# Trying out side chains on a nanobody against a four-helix bundle

The surface this nanobody covers is mostly helical, with acidic, basic and polar side chains surrounding a few hydrophobic ones. It belongs to a four-helix bundle protein from Phycisphaerales.

Target sequence: MGRLKAEFIDRVENFSHRVMDVAETLESQHRSWRIIDQMIGAGSSVGANVCESDEALSRKDFAKGLGIALKELGEARYWLRFVVRRRWLPSRRLDLLQKEAIEIKRILGAMVTRTNRNSKAVR

Starting nanobody: QVQLVESGGGLVQPGRSLRLSCAASGYTLEYYLTAWYRQAPGKQRELVASITSFGNTDYADSVKGRFTISRDNGKNTVYLQMNSLKPEDTAVYYCNVGVDRYWGQGTQVTVSS

Backbone model:
């Protein structure tokens, strides 16, 4: 039994796969492989770091892993905005994914804040 | 396994109302982002409304003020209340859970005289 609800892990893994879908679409359009590679890295790392944090042995490692996932999510969100601003995909194609990224950010942020608060509560 | 069952579609006159339902099994809707899409003949599927796990809602400009998305966590069901229906609302309406991950089979809504 890990530190996270199974539904949340599934949700974040799904997010990583949806970012991969965007990257594959851009690849089929022959867009910049450098940007596609950055998107793949950031998007996949969100899921990977959340899954790793679920198995953390300490609250400190749990919060650190979620912090890394938040950083990667921030980068993934940047590239999604980039794609929309460049009009490489219509904004309506990415609306739901961008909303999901914001929701995951809020959940992860609340978890990190709560975990850090509990670690500091001693004394 | 996840199943999404849409219902509530039909043929109605302009100006009337319909309520669509999406009942889920194998997935607890409370924890996920859920959306309604629609696809008219010959057109691309478009996002109509969404509701987040926090209950935040959003709507396409074409339906704002007329459509309302809601969720009943106890029934594991998402609704789309469609008021003041117009012929341009004619489409197959699809329930989506998990950002394009799971789709229902769709329910037809036809608005015509």
């Amino acid at each position: 039994m890990g530190r996270l609800k199974a539904e949340f892990i599934d949700r974040v893994e799904n997010f990583s796969h949806r970012v991969m879908d965007v990257a594959e679409t851009l690849e089929s359009q022959h867009r910049s492989w450098r940007i596609i590679d950055q998107m793949i890295g950031a998007g996949s790392s969100v899921g990977a770091n959340v899954c790793e944090s679920d198995e953390a042995l300490s609250r400190k490692d749990f919060a650190k892993g979620l912090g890394i996932a938040l950083k990667e999510l921030g980068e993934a969100r940047y590239w999604l905005r980039f794609v929309v601003r460049r009009r490489w995909l219509p904004s309506r194609r990415l609306d739901l994914l961008q909303k999901e990224a914001i929701e995951i950010k809020r959940i992860l942020g609340a978890m990190v804040t709560r975990t850090n608060r509990n670690s500091k509560a001693v004394r | 396994q996840v199943q999404l069952v849409e219902s509530g579609g039909g043929l109605v006159q302009p100006g009337r109302s319909l309520r669509l339902s999406c009942a889920a099994s194998g997935y607890t809707l409370e924890y996920y982002l859920t959306a309604w899409y629609r696809q008219a003949p010959g057109k691309q599927r478009e996002l109509v409304a969404s509701i987040t796990s926090f209950g935040n809602t959003d709507y396409a400009d074409s339906v704002k003020g007329r459509f309302t998305i809601s969720r009943d966590n106890g029934k594991n069901t998402v609704y789309l209340q469609m008021n003041s229906l117009k012929p341009e609302d004619t489409a197959v309406y699809y329930c989506n859970v998990g950002v394009d991950r799971y789709w229902g089979q769709g329910t037809q809504v036809t608005v015509s005289s």

Every structure and outcome here is a computed prediction, and none comes from an experiment. Residues are numbered sequentially along each chain, without an antibody numbering scheme. Each trial changes the binder and is compared with the reference, the best design so far.

## Trial 1: serine 53 to arginine

Q: The binder's Ser53, in CDR2, hydrogen-bonds to the target's Arg11 and Glu103. Does arginine here weaken or strengthen binding?

A: It greatly weakens predicted binding. No reliable pose emerges. Arginine is probably too long for this spot, and it brings positive charge toward Arg11.

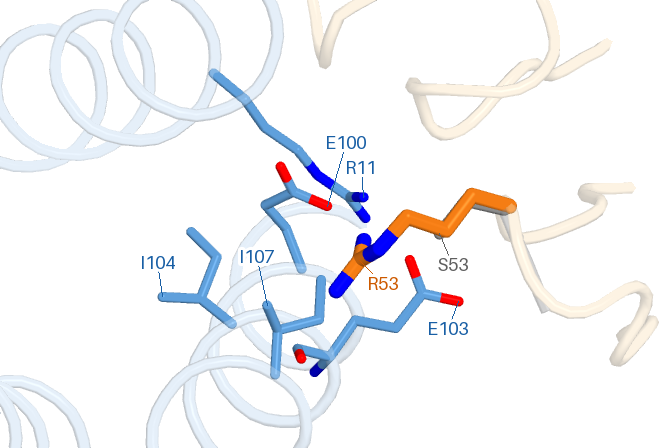
Serine 53 to arginine, laid onto the earlier pose near the target's Arg11, Glu100 and Glu103, with the old side chain gray, the new one orange and target residues blue. Here and below, any dashes link polar atoms that lie close in one sampled model; only those that persist from model to model count as bonds in the text.

## Trial 2: serine 53 to arginine, asparagine 96 to proline

Q: Ser53 links the target's Arg11 and Glu103, while the binder's Asn96, in CDR3, only grazes the target's Leu96. Does this pair hurt or help?

A: It hurts badly in the prediction, again leaving the pose uncertain. Arginine alone does as much, so proline's own effect is unknown.

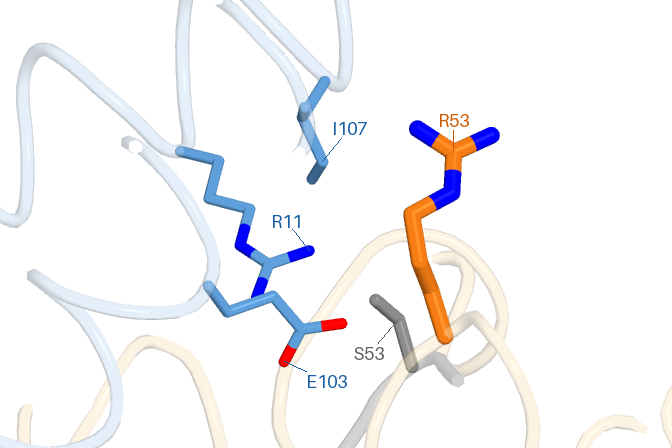
Serine 53 to arginine, with the target's Arg11, Glu103 and Ile107.

## Trial 3: leucine 33 to isoleucine, threonine 34 to asparagine

Q: In CDR1, Leu33 rests against the target's Leu96, Lys99 and Glu100, and Thr34 has no lasting contact. What follows from changing both?

A: Improvement, and a large one, is predicted. This becomes the reference. Ile33 keeps Lys99 and Glu100, Asn34 stays off the target, and the binder's Ile33 and Ala35 both miss the target's Leu96. These contacts do not explain the gain, and neither change can be credited alone.

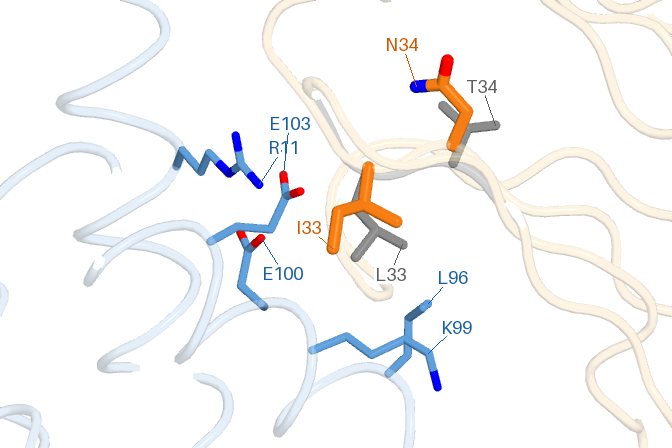
Leucine 33 to isoleucine and threonine 34 to asparagine, with the target's Leu96, Lys99 and Glu100.

## Trial 4: tyrosine 27 to lysine, asparagine 56 to aspartate

Q: In the new reference, Tyr27 in CDR1 just brushes the target's Asp10, and Asn56 in CDR2 hardly reaches its Arg106. Should these changes enhance or reduce affinity?

A: They are expected to enhance it, and both are carried forward. Lys27 still only brushes Asp10, while Asp56 forms a salt bridge with Arg106. That bridge may outweigh repulsion from the target's nearby Glu103, though neither change is tested alone.

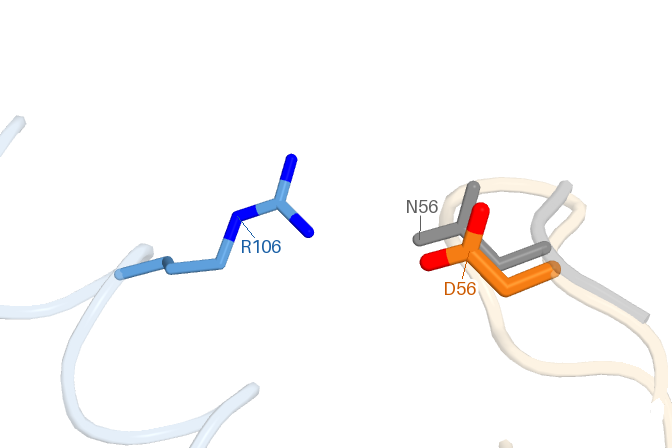
Asparagine 56 to aspartate, with the target's Arg106.

## Trial 5: tyrosine 32 to methionine, tyrosine 102 to leucine

Q: Tyr32 in CDR1 lies against the target's Glu7, Asp10 and Arg11, and both it and Tyr102 in CDR3 hydrogen-bond to Asp10. What's the verdict on replacing them?

A: Unfavourable, with weaker predicted binding. Met32 scarcely reaches Arg11, and Leu102 has no stable contact. Losing the rings and their hydroxyls probably leaves this polar patch poorly covered.

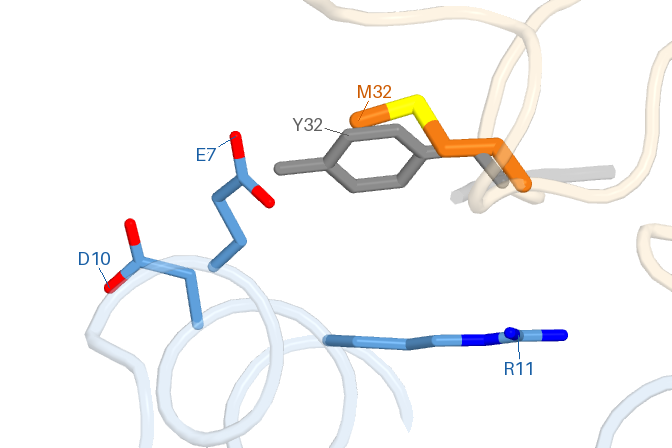
Tyrosine 32 to methionine, with the target's Glu7, Asp10 and Arg11.

## Trial 6: tyrosine 32 to glycine, aspartate 56 to phenylalanine

Q: Tyr32 covers the target's Glu7, Asp10 and Arg11, and Asp56 pairs with its Arg106. Do glycine and phenylalanine give better affinity than the reference has?

A: No, far poorer predicted affinity. Gly32 loses its hold, Phe56 only skims the target's Glu103, and the binder shifts position. Removing a ring and a salt bridge together likely loosens both CDR1 and CDR2.

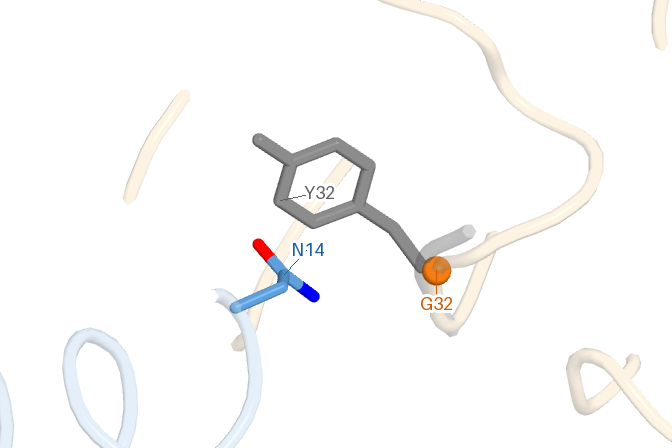
Tyrosine 32 to glycine, with the old binder laid onto the new pose and the target's Asn14 drawn.

## Trial 7: tyrosine 32 to tryptophan, glycine 98 to aspartate

Q: Tyr32 hydrogen-bonds to the target's Asp10, and the backbone of Gly98, in CDR3, to its Asn14. Do these larger residues weaken or strengthen binding?

A: They weaken it in the model. Trp32 keeps Glu7 and Arg11 but loses Asp10. Asp98 adds a hydrogen bond to Asn14, yet sits near the target's acidic Asp10 and Glu100, where repulsion may contribute to the decline.

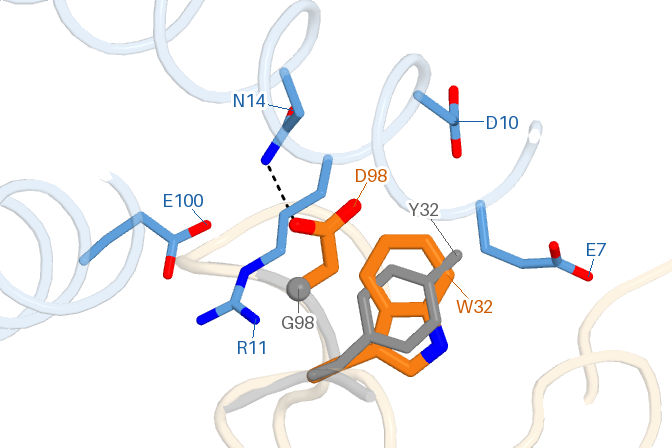
Tyrosine 32 to tryptophan and glycine 98 to aspartate, with the target's Asp10, Arg11, Asn14 and Glu100.

## Trial 8: serine 53 to aspartate

Q: Ser53 hydrogen-bonds to the target's positive Arg11 and negative Glu103. Does an acid here hurt or help?

A: It hurts predicted binding. Asp53 gains a salt bridge to Arg11 but faces Glu103, and both it and the binder's Thr52 lose their hydrogen bonding to that glutamate. Between opposite charges, a neutral hydroxyl seems to serve better than either charge.

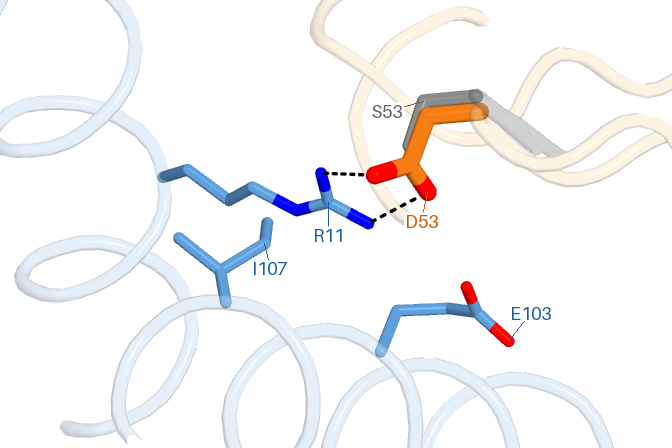
Serine 53 to aspartate, with the target's Arg11, Glu103 and Ile107.

## Trial 9: tyrosine 31 to leucine, valine 99 to leucine

Q: Tyr31 in CDR1 touches the target's Glu7 and bonds through its backbone to Arg11. Val99 in CDR3 meets the target's Leu96 and Glu100, its backbone bonding to Asn14. What verdict describes putting leucine at both?

A: Decline, predicted to be steep. Leu31 keeps the tyrosine's contacts. Leu99 reaches the target's Arg18 and Leu97 but loses the bond to Asn14. Its extra length may displace the loop, though either change could be responsible.

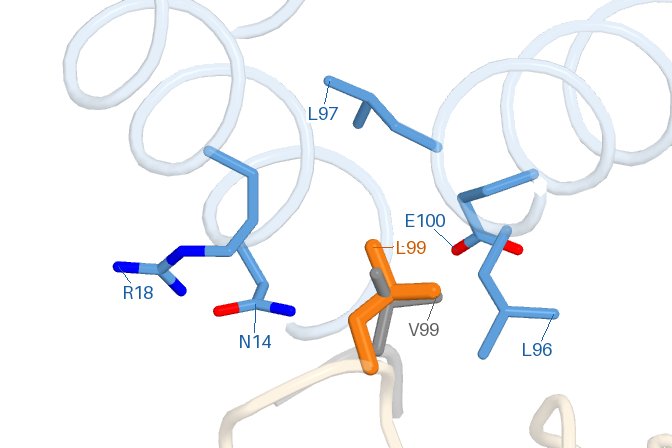
Valine 99 to leucine, with the target's Asn14, Arg18, Leu96, Leu97 and Glu100.

## Trial 10: serine 53 to threonine, glycine 98 to tyrosine

Q: Ser53 bonds to the target's Arg11 and Glu103, and Gly98 to its Asn14. Is this pair expected to enhance or reduce affinity?

A: It is expected to reduce it sharply. Thr53 keeps serine's hydrogen bonds. Tyr98 leans on Asn14 and bonds to Arg11's backbone, but the binder's backbone at 98 and 99 lets go of Asn14. Crowding by the ring is a plausible cause, though it is not isolated.

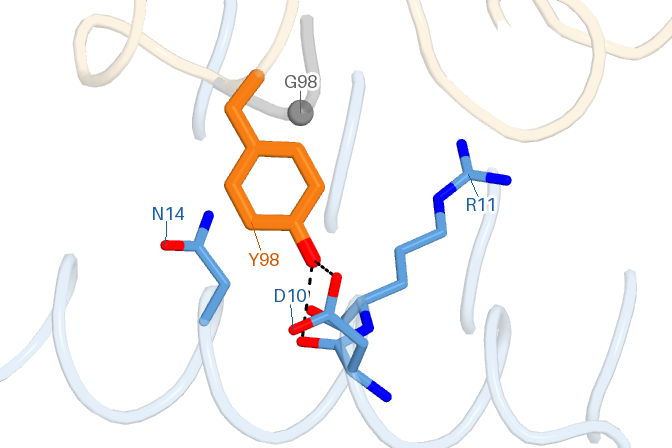
Glycine 98 to tyrosine, with the target's Asp10, Arg11 and Asn14.

## Trial 11: valine 99 to threonine

Q: Val99 sits against the target's Leu96 and Glu100, with a backbone bond to its Asn14. What's the verdict on the similarly shaped threonine?

A: Unfavourable: predicted binding drops. Thr99 keeps the packing but loses the bond to Asn14, and the binder's Arg101 leaves Asn14 too. A hydroxyl probably suits this partly hydrophobic spot less well than a methyl.

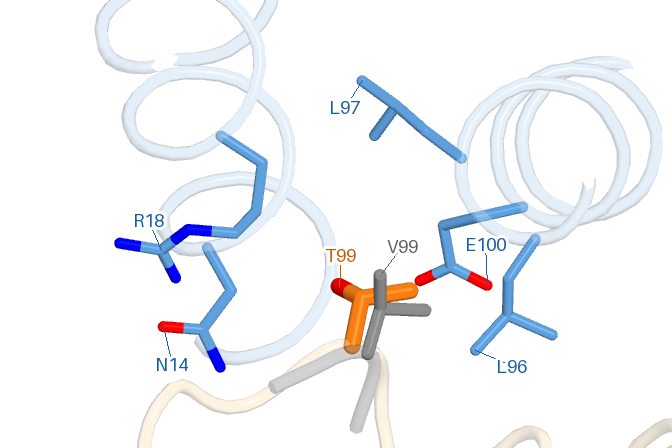
Valine 99 to threonine, with the target's Asn14, Leu96, Leu97 and Glu100.

## Trial 12: isoleucine 33 to valine, serine 53 to aspartate

Q: Ile33 presses on the target's Lys99 and Glu100, and Ser53 links its Arg11 and Glu103. Does this pair beat the reference's affinity?

A: No, predicted affinity is far poorer, with no dependable pose. Asp53 alone costs less, so trimming position 33 seems to add to the damage, perhaps by reducing packing.

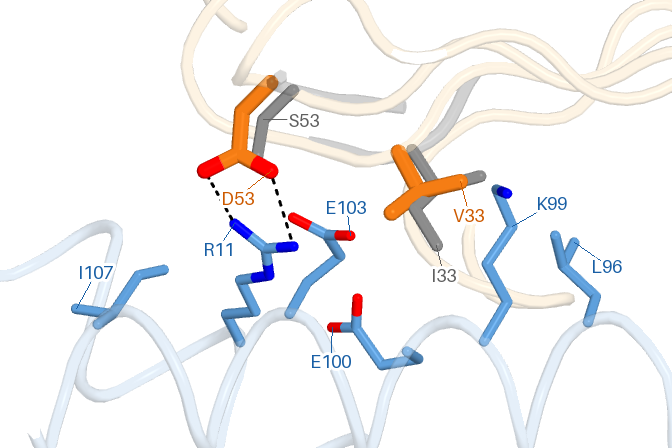
Isoleucine 33 to valine and serine 53 to aspartate, with the target's Arg11, Lys99, Glu100 and Glu103.

## Trial 13: glycine 98 to asparagine

Q: Gly98 holds the target's Asn14 through its backbone alone. Does asparagine weaken or strengthen binding?

A: It strengthens predicted binding and joins the reference. Asn98 keeps the backbone bond while its side chain also hydrogen-bonds to Asn14 and rests against it. The binder's Val99 now reaches the target's Leu97. A compact, neutral amide likely engages Asn14 without repelling nearby acids.

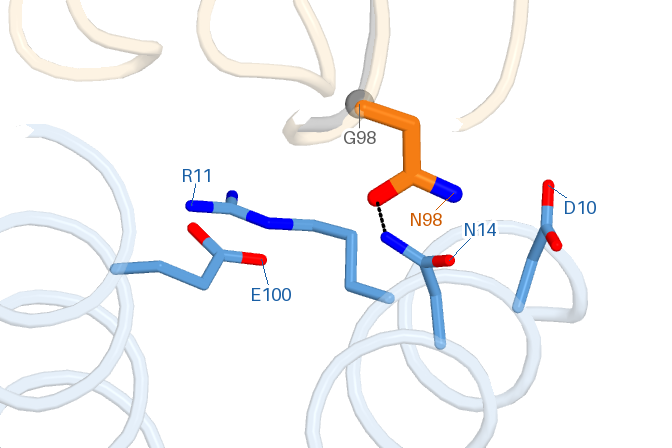
Glycine 98 to asparagine, with the target's Asp10, Asn14 and Glu100.

## Trial 14: asparagine 98 to alanine, valine 99 to isoleucine

Q: Asn98 and Val99 both bond to the target's Asn14, and Val99 nestles against its Leu96, Leu97 and Glu100. Does changing both hurt or help?

A: It hurts, by this prediction. Ala98 keeps only the backbone bond. Ile99 reaches the target's Arg18 but, like leucine and threonine, loses Asn14. The looser hold on Asn14 probably matters.

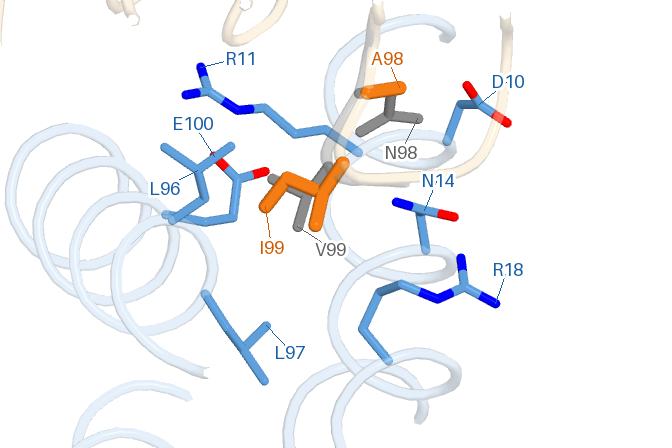
Asparagine 98 to alanine and valine 99 to isoleucine, with the target's Asn14, Arg18, Leu96 and Leu97.

## Trial 15: lysine 27 to tyrosine, tyrosine 32 to phenylalanine

Q: Lys27 now forms a salt bridge with the target's Asp10, to which Tyr32 hydrogen-bonds. What consequence does this pair have?

A: None to speak of is predicted, and the reference stays. Phe32 still covers the target's Glu7 and Arg11, but it and the binder's Tyr102 lose Asp10. The binder's Tyr27 and Arg101 engage Asp10 instead, and its Thr28 bonds to Glu7, which may compensate.

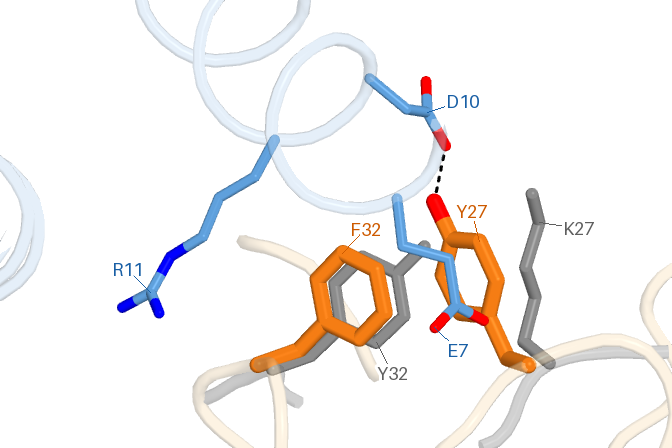
Lysine 27 to tyrosine and tyrosine 32 to phenylalanine, with the target's Glu7, Asp10 and Arg11.

## Trial 16: phenylalanine 54 to tyrosine, asparagine 98 to aspartate

Q: Phe54 in CDR2 lies on the target's Glu103, Arg106 and Ile107, and Asn98 grips its Asn14. Should these changes enhance or reduce affinity?

A: They are expected to reduce it. Tyr54 keeps the same partners. Asp98 still touches Asn14 but loses the backbone bond and again sits near the target's Asp10 and Glu100. Repulsion is the likelier cause, though Tyr54 may contribute.

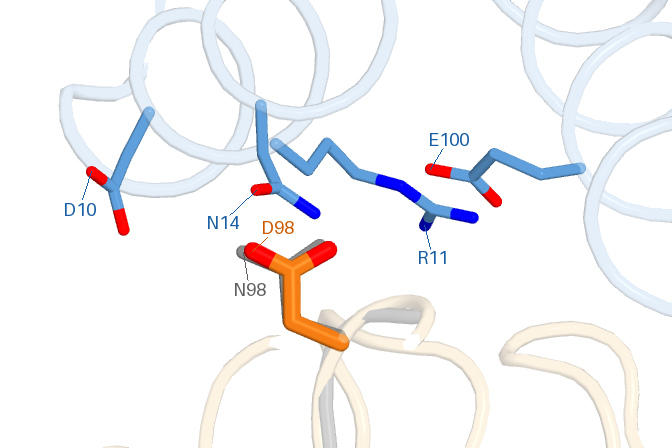
Asparagine 98 to aspartate, with the target's Asp10, Asn14 and Glu100.

## What this target wants from a binder

The best design comes from trial 13 and carries Lys27, Ile33, Asn34, Asp56 and Asn98. It is predicted to bind far better than the start, with a confidently modelled interface.

Final nanobody: QVQLVESGGGLVQPGRSLRLSCAASGKTLEYYINAWYRQAPGKQRELVASITSFGDTDYADSVKGRFTISRDNGKNTVYLQMNSLKPEDTAVYYCNVNVDRYWGQGTQVTVSS

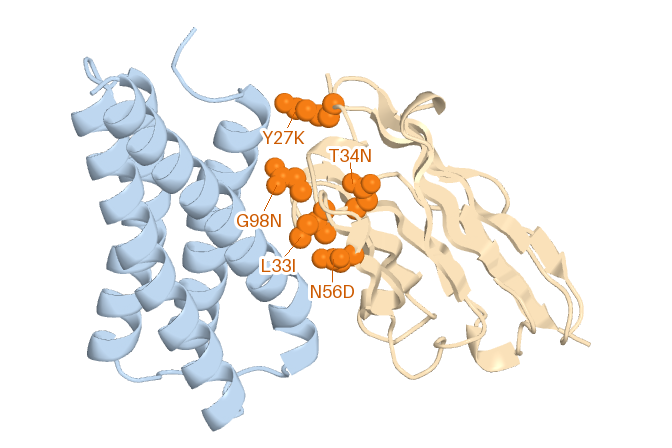
The whole final complex, with the target pale blue, the binder pale orange and side chains that differ from the start as orange spheres.

In CDR1, the predictions favor a tyrosine-sized ring at 32 over the target's Glu7 and Arg11, and polar partners for its Asp10, here the binder's Lys27, Tyr32 and Tyr102. They also favor Ile33, tested together with Asn34, beside the target's Lys99 and Glu100.

In CDR2, they favor a small neutral hydroxyl at 53 between the target's Arg11 and Glu103. The best design also sets Phe54 on the target's Ile107, and pairs Asp56 and Asp58 with the target's Arg106 and Lys99.

In CDR3, they favor a neutral amide at 98 and valine at 99, which hold the target's Asn14 while valine covers its Leu96 and Leu97. The binder's framework Tyr37 and Leu47 also meet that Leu96.

The predictions argue against either charge at 53 and a polar side chain at 99. Less certainly, since these come with other changes, they argue against losing the ring at 32, shrinking 33, an acid or large ring at 98, and extra bulk at 99.